A surface that mixes charged, polar and greasy side chains poses an awkward chemical problem. Covering the greasy patches can pay, but any polar group stripped of water needs a new partner, and every charge has neighbours to reckon with. Here that surface belongs to a bacterial YhcH/YjgK/YiaL family protein, and the binder is a nanobody. All structures and changes in binding come from computation, not experiment.

Target sequence: MIIDTLANMELYKDFNEKIYKGLTFLKETDVATLPVGRYDIDGDAVFALVQEYETKPLDECRWEAHYKYTDIQYVVQGAEQMGYTNIAGTTKTEDRPADDVYFLVAVGDLLQVKEGFFAVFTPEDAHMPGIAIEEPKPIKKVVIKVAL

Starting nanobody: QVQLQESGGGLVQAGGSLRLSCAASGRTSSINTVGWFRKAPGKEREFVAAISWSGGSTYYADSVKGRFAFSRDNAKNTVYLQMNSLKPEDTAVYYCVADSYGYDLQRSSESYDYWGQGTQVTVSS

Predicted starting complex, target first:
């Protein structure tokens, strides 16, 4: 798991070629103006999902993990908390393989992710996105899916 | 936990219009996305459109883009799908769907937790 500001993206240039390609898209595209939808960066290997939603109380959020893709979750406007723990010691409760997602019972830490920051969650990282800091509020987020 | 009730289906001539309604009840504060799928005889379920519940952002399948439009009435927990310039190919059972998990509007039918019973739309030539 990684949390950093987009301004530090050059630290990750040699870490993973596809992750860096995703960070480059965030840097070079005015994502704040993009409509909600999917945007291909490198076909199914790297693509962006532009999302808008309202954050929720912790008890309405769900722990999830992925099989095939690493997430780069970049906050464009607003802020949320994201739960994090490693998948070791978690218990799968629901499986949606067609969407590359499964849900978990897990105990972890809450991390505040604000505008201009990204989090990287690999298939080893259980995460709980969309948590309201205080009150439910609008957020715009870009999720970049990076194929393993 | 969430119940969805469709209405507004019916028979219409090609080029005509219909307005579908989807009223949500139960634990509606947990809804992230509401959408429509359709099922025509002999075809797979097809994504039609989706709207974010709180933000009002919309996404449309290419086959309906420019002809179909979402709106909502927050006071009634209801979304509407205005269907204009209807074609015989739009004939299907239309299902309102909702999800409390996902934040992306373009997802498979297996992603949605809640399904309405469906409303028939028939477009005659």
């Amino acid at each position: 798991m990684i949390i950093d500001t987009l301004a530090n993206m050059e630290l990750y240039k040699d870490f993973n070629e596809k992750i860096y390609k995703g960070l480059t898209f965030l840097k070079e595209t005015d994502v704040a103006t993009l409509p909600v939808g999917r945007y291909d960066i490198d076909g199914d290997a790297v693509f962006a999902l532009v999302q808008e939603y309202e954050t929720k109380p912790l008890d309405e959020c769900r722990w999830e993990a992925h099989y095939k893709y690493t997430d780069i979750q970049y906050v464009v406007q607003g802020a949320e908390q994201m739960g994090y723990t490693n998948i070791a010691g978690t218990t799968k409760t629901e499986d949606r393989p067609a969407d590359d997602v499964y849900f978990l019972v897990a105990v972890g830490d809450l991390l505040q992710v604000k505008e201009g920051f990204f989090a990287v969650f690999t298939p080893e990282d259980a995460h709980m996105p969309g948590i309201a800091i205080e009150e439910p509020k609008p957020i715009k987020k870009v999720v970049i899916k990076v194929a393993l | 936990q969430v119940q969805l009730q469709e209405s507004g289906g019916g028979l219409v001539q090609a080029g005509g219009s219909l307005r579908l309604s989807c009223a949500a009840s139960g634990r509606t504060s947990s809804i992230n996305t509401v959408g429509w799928f359709r099922k025509a005889p002999g075809k797979e379920r097809e994504f039609v459109a989706a709207i974010s519940w709180s933000g009002g952002s919309t996404y449309y399948a290419d086959s309906v883009k420019g002809r179909f439009a979402f709106s909502r009435d927050n006071a009634k927990n209801t979304v509407y799908l205005q269907m204009n310039s209807l074609k015989p190919e739009d004939t299907a059972v239309y299902y309102c769907v909702a999800d409390s998990y996902g934040y992306d509007l373009q997802r498979s039918s297996e992603s949605y937790d809640y399904w309405g019973q469906g409303t028939q739309v028939t477009v005659s030539s």

Numbering is sequential along each chain, with no antibody scheme applied. Replacements are always in the nanobody, and each step is compared with the running best. At the outset, the nanobody has no reliably modelled position on the target.

## Step 1: Positions 99 and 100

Asp99→Tyr + Ser100→Thr changes neighbours in CDR3, neither of which has contacts that can yet be assigned. Predicted binding is improved, and both replacements enter the running best.

The complex now takes a definite shape, with Tyr99 grazing target Arg96 and Phe103, and Thr100 brushing target Lys56. Such light contacts hardly explain the gain. The pair may instead favor a useful loop conformation, and neither can be credited alone.

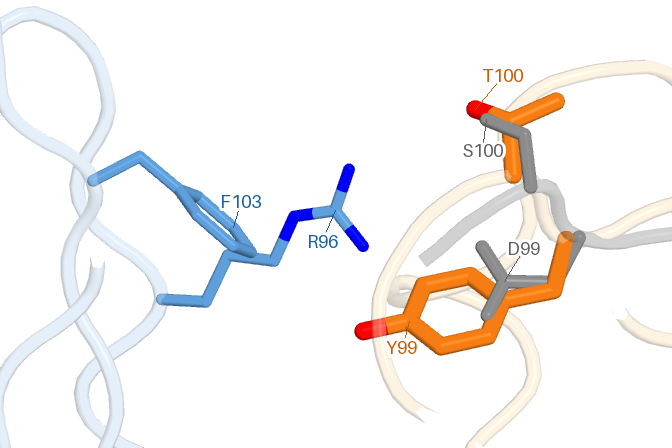
Asp99→Tyr + Ser100→Thr near target Arg96 and Phe103, with old side chains gray, new ones orange and target residues blue. In every panel, a dashed line is a polar contact in that particular model; the discussion ignores those that don't recur across predictions.

## Step 2: Position 113

Asp113→Thr replaces a CDR3 carboxylate that forms a salt bridge with target Arg96 but also lies near the like charge of target Glu94. Computed binding goes down sharply, so Asp113 stays.

The variant has no dependable placement. Pairing with the arginine apparently matters more than relieving any repulsion from the glutamate.

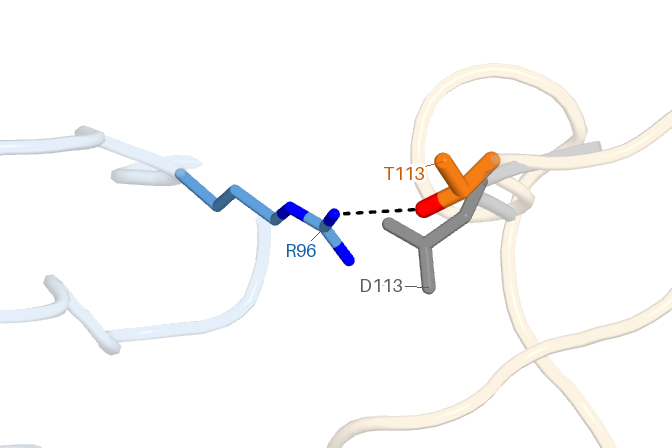
Asp113→Thr beside target Arg96.

## Step 3: Positions 54 and 110

In Ser54→Asn + Glu110→Trp, the CDR2 serine rests against target Glu54 and hydrogen-bonds to its backbone, while the CDR3 glutamate has no consistent partner. The pair is expected to reduce affinity greatly and is dropped.

No clear complex emerges. Asparagine may be too long for the serine's backbone bond, or the bulky tryptophan may disturb CDR3.

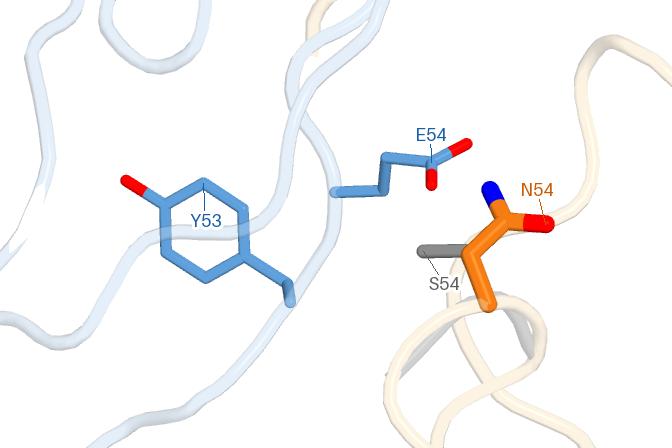
Ser54→Asn near target Tyr53 and Glu54, with the variant overlaid on the earlier design's pose.

## Step 4: Position 111

Ser111→Asp alters a CDR3 residue that hydrogen-bonds to target Asp99 and, through its backbone, to target Arg96. Predicted binding is much reduced, and the serine is retained.

The nanobody's position becomes uncertain. A hydroxyl can donate a hydrogen bond to a carboxylate, whereas a second carboxylate would repel it, which is the likely trouble.

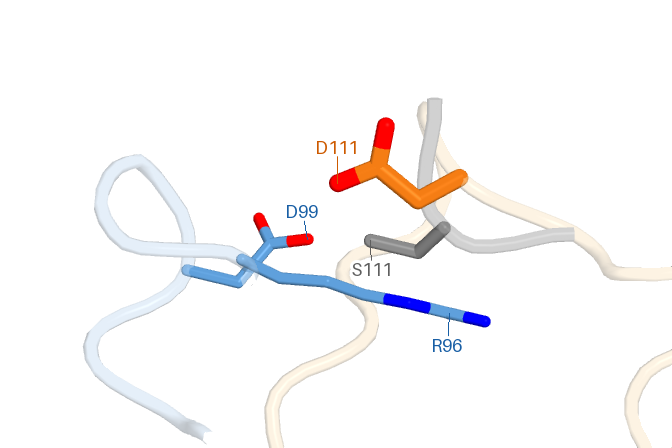
Ser111→Asp near target Arg96 and Asp99, superimposed on the earlier design's pose.

## Step 5: Positions 57 and 107

Ser57→Ala + Arg107→Tyr involves a CDR2 hydroxyl bonded to target Glu52 and a CDR3 arginine at the fringe of target Asp99 and Val101. Computed binding falls steeply, leaving the running best as it was.

There is no trustworthy arrangement to inspect. Alanine cannot supply the side-chain hydrogen bond, and tyrosine removes a positive charge near an acid. Either loss could be responsible.

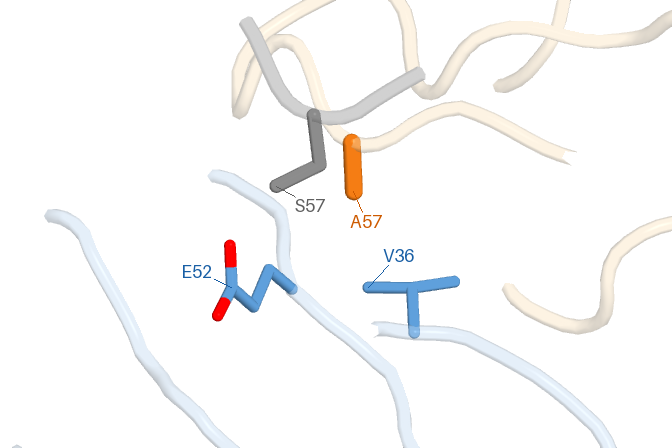
Ser57→Ala beside target Val36 and Glu52.

## Step 6: Positions 99 and 104

Tyr99→Pro + Asp104→Phe changes two CDR3 residues: the tyrosine that skims target Arg96 and Phe103, and an aspartate hydrogen-bonded to target Gln51. A large reduction in affinity is expected, and neither replacement is kept.

The model no longer settles on a binding mode. Phenylalanine cannot replace the bond to the glutamine, and proline restricts the loop's backbone, so both are plausible causes.

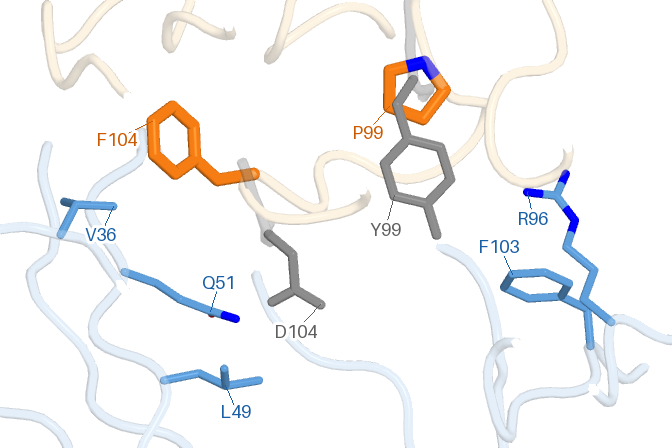
Tyr99→Pro + Asp104→Phe overlaid on the earlier design's pose, with target Val36, Leu49, Gln51, Arg96 and Phe103.

## Step 7: Positions 57 and 99

Ser57→His + Tyr99→Leu revisits the serine bonded to target Glu52 and the tyrosine lightly touching target Arg96 and Phe103. Predicted binding is essentially unchanged, so the running best keeps Ser57 and Tyr99.

His57 preserves the hydrogen bond and lies against target Val36 and Glu52. Leu99 makes no lasting contact, while the nanobody's Tyr101 gains a hydrogen bond to target Asp99. Position 57 seems to accept a larger donor, and position 99 may not need a ring, although opposing effects could be cancelling.

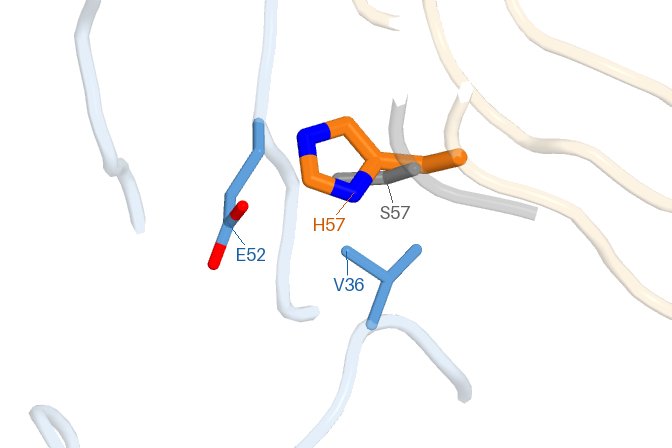
Ser57→His beside target Val36 and Glu52.

## Step 8: Position 55

Gly55→Ala adds a methyl group to a CDR2 residue with no regular target contact. Computed binding goes up, and Ala55 joins the running best.

The alanine nestles against target Glu52 and Tyr53, and the backbone of Ser29 in CDR1 gains a hydrogen bond to target Lys56. The methyl probably fills a small gap, and it may also steady the loop, since alanine is less flexible than glycine.

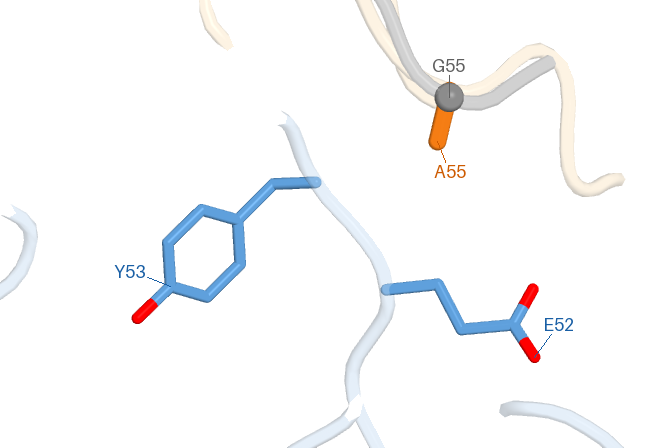
Gly55→Ala beside target Glu52 and Tyr53.

## Step 9: Positions 104 and 107

Next comes Asp104→Val + Arg107→Leu. In the current model, the aspartate leans on target Leu49 and hydrogen-bonds to target Gln51, while the arginine forms a salt bridge with target Asp99. Predicted binding is severely reduced, and both charged residues stay.

The variant cannot be placed with assurance. Hydrocarbon side chains can reproduce neither polar interaction, which probably explains the loss, though the share of each is unknown.

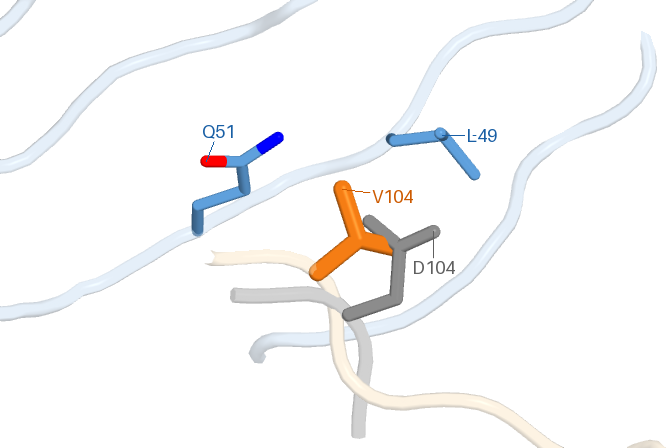
Asp104→Val beside target Leu49 and Gln51.

## Step 10: Position 113

Asp113→Val puts a branched hydrocarbon in place of the carboxylate paired with target Arg96. This is expected to reduce affinity substantially, and it is discarded.

Again the complex is ill defined. Threonine and valine are both uncharged and branched near the backbone, so their shared result points to the missing salt bridge, with shape a possible contributor.

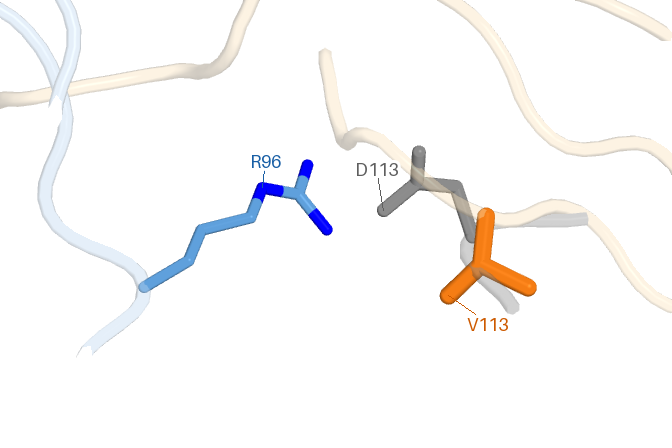
Asp113→Val near target Arg96, laid over the earlier design's pose.

## Step 11: Position 30

Ser30→Lys changes a CDR1 residue whose backbone hydrogen-bonds to target Lys56. Computed binding stays about level, and Ser30 remains in the running best.

Lys30 makes the same bond, and the backbone of the nanobody's Ser111 regains its bond to target Arg96. A main-chain contact can survive a change of side chain, which likely accounts for the tolerance.

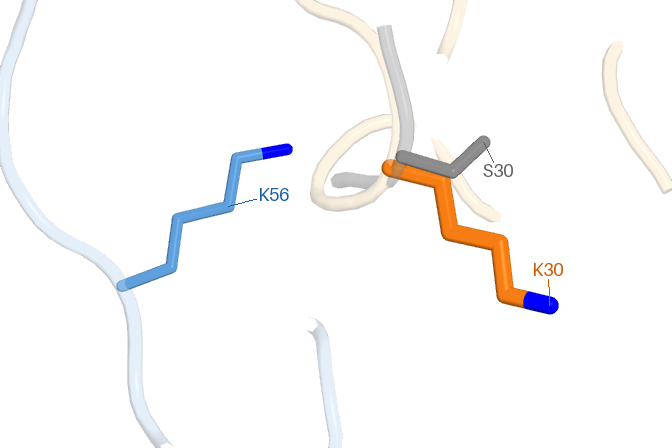
Ser30→Lys beside target Lys56.

## Step 12: Position 103

Tyr103→Lys exchanges a CDR3 ring lying against target Gln51 and Tyr53 for a flexible, charged chain. Computed binding drops a long way, so the tyrosine is kept.

No convincing complex is found. Lysine lacks the ring's broad face, and its charge may also be unwelcome here.

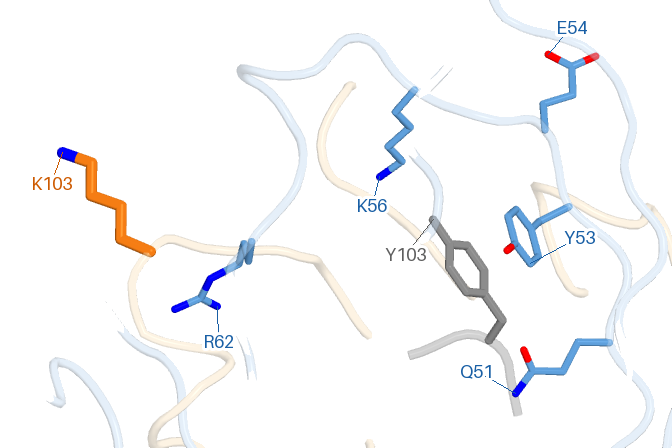
Tyr103→Lys superimposed on the earlier design's pose, among target Gln51, Tyr53, Glu54, Lys56 and Arg62.

## Step 13: Position 103

Tyr103→Ser trades the same ring, with its contacts to target Gln51 and Tyr53, for a small hydroxyl-bearing side chain. Predicted binding is strongly reduced, and Tyr103 again stays.

The placement is lost here too. Because serine is neutral, added charge cannot explain both results at this position. Loss of the ring's contact surface can.

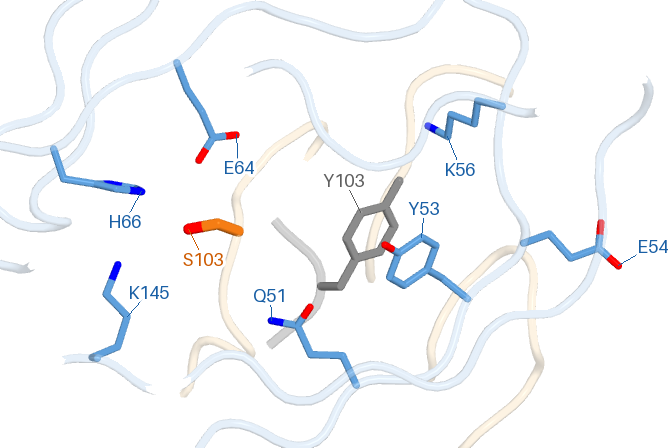
Tyr103→Ser overlaid on the earlier design's pose, with nearby target residues including Gln51, Tyr53, Glu54 and Lys56.

## Step 14: Positions 54 and 101

Ser54→Val + Tyr101→Phe removes two hydroxyls. The serine touches target Glu54 and bonds to its backbone, while the CDR3 tyrosine covers target Arg96, Val101 and Phe103 and bonds to target Asp99. Computed binding goes down, and the pair is set aside.

Val54 still touches the glutamate but loses the hydrogen bond, and Phe101 reaches only target Phe103. The nanobody's Ser29 loses its backbone bond to target Lys56, while Ser111 gains one to target Arg96. Lost hydrogen bonds and thinner contact could both contribute, and the two replacements cannot be separated.

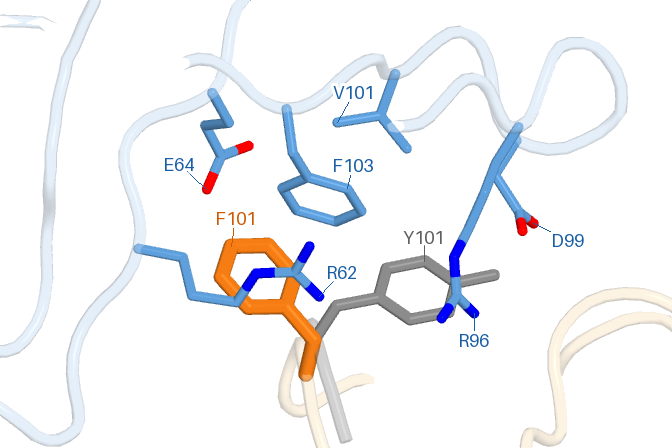
Tyr101→Phe with surrounding target residues including Arg96, Asp99, Val101 and Phe103.

## Step 15: Position 101

Tyr101→Trp enlarges the ring that rests on target Arg96, Val101 and Phe103 and hydrogen-bonds to target Asp99. The replacement is expected to enhance affinity and is carried forward.

Trp101 spreads across all four residues without that hydrogen bond, and the nanobody's Gln106 gains a bond to the backbone of target Arg38. Broad coverage appears to matter more here than the hydroxyl, consistent with the narrower contact of phenylalanine.

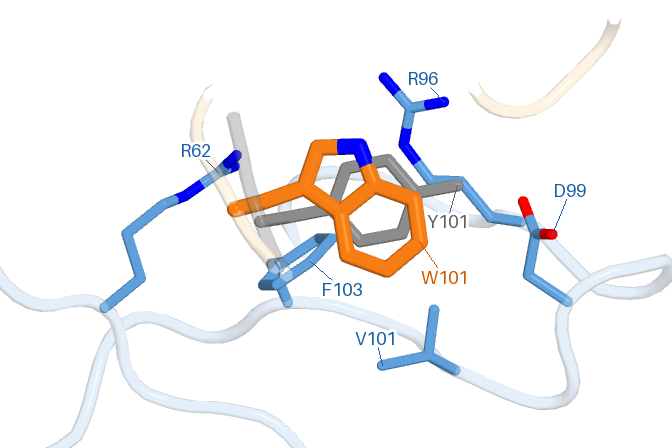
Tyr101→Trp among target Arg62, Arg96, Asp99, Val101 and Phe103.

## The resulting design

The overall best carries Gly55→Ala + Asp99→Tyr + Ser100→Thr + Tyr101→Trp. Its predicted binding is greatly improved over the start, and its interface is modelled with confidence.

Final nanobody: QVQLQESGGGLVQAGGSLRLSCAASGRTSSINTVGWFRKAPGKEREFVAAISWSAGSTYYADSVKGRFAFSRDNAKNTVYLQMNSLKPEDTAVYYCVAYTWGYDLQRSSESYDYWGQGTQVTVSS

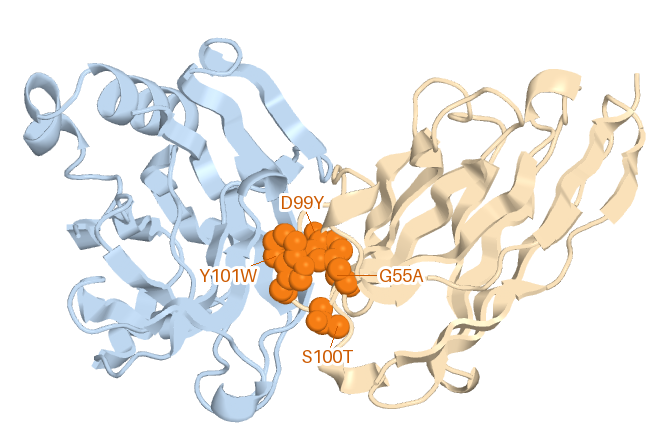
The whole final complex, with the target pale blue, the nanobody pale orange and side chains that differ from the start as orange spheres.

## What this target asks of a binder

The predictions favor large rings in CDR3: Trp101 over target Arg96, Asp99, Val101 and Phe103, and Tyr103 against target Gln51 and Tyr53. Around them they favor matched polar partners, with Asp113 facing target Arg96 and Ser111 facing target Asp99. Asp104 bonded to target Gln51 and Arg107 paired with target Asp99 also look worth keeping, though each was changed only alongside another residue. Tyr99 and Thr100 help as a pair, despite making no notable contact in the final model.

Along the target strand from Glu52 to Glu54, the predictions favor Ala55 for a close fit and, less certainly, hydrogen-bond donors at nanobody positions 54 and 57. Position 30 seems more permissive, since it meets target Lys56 through its backbone. The changes to avoid, by these predictions, are neutralizing Asp113, putting an acid at position 111, removing the ring at position 103, and trading hydrogen-bonding side chains for hydrocarbon without gaining contact in return.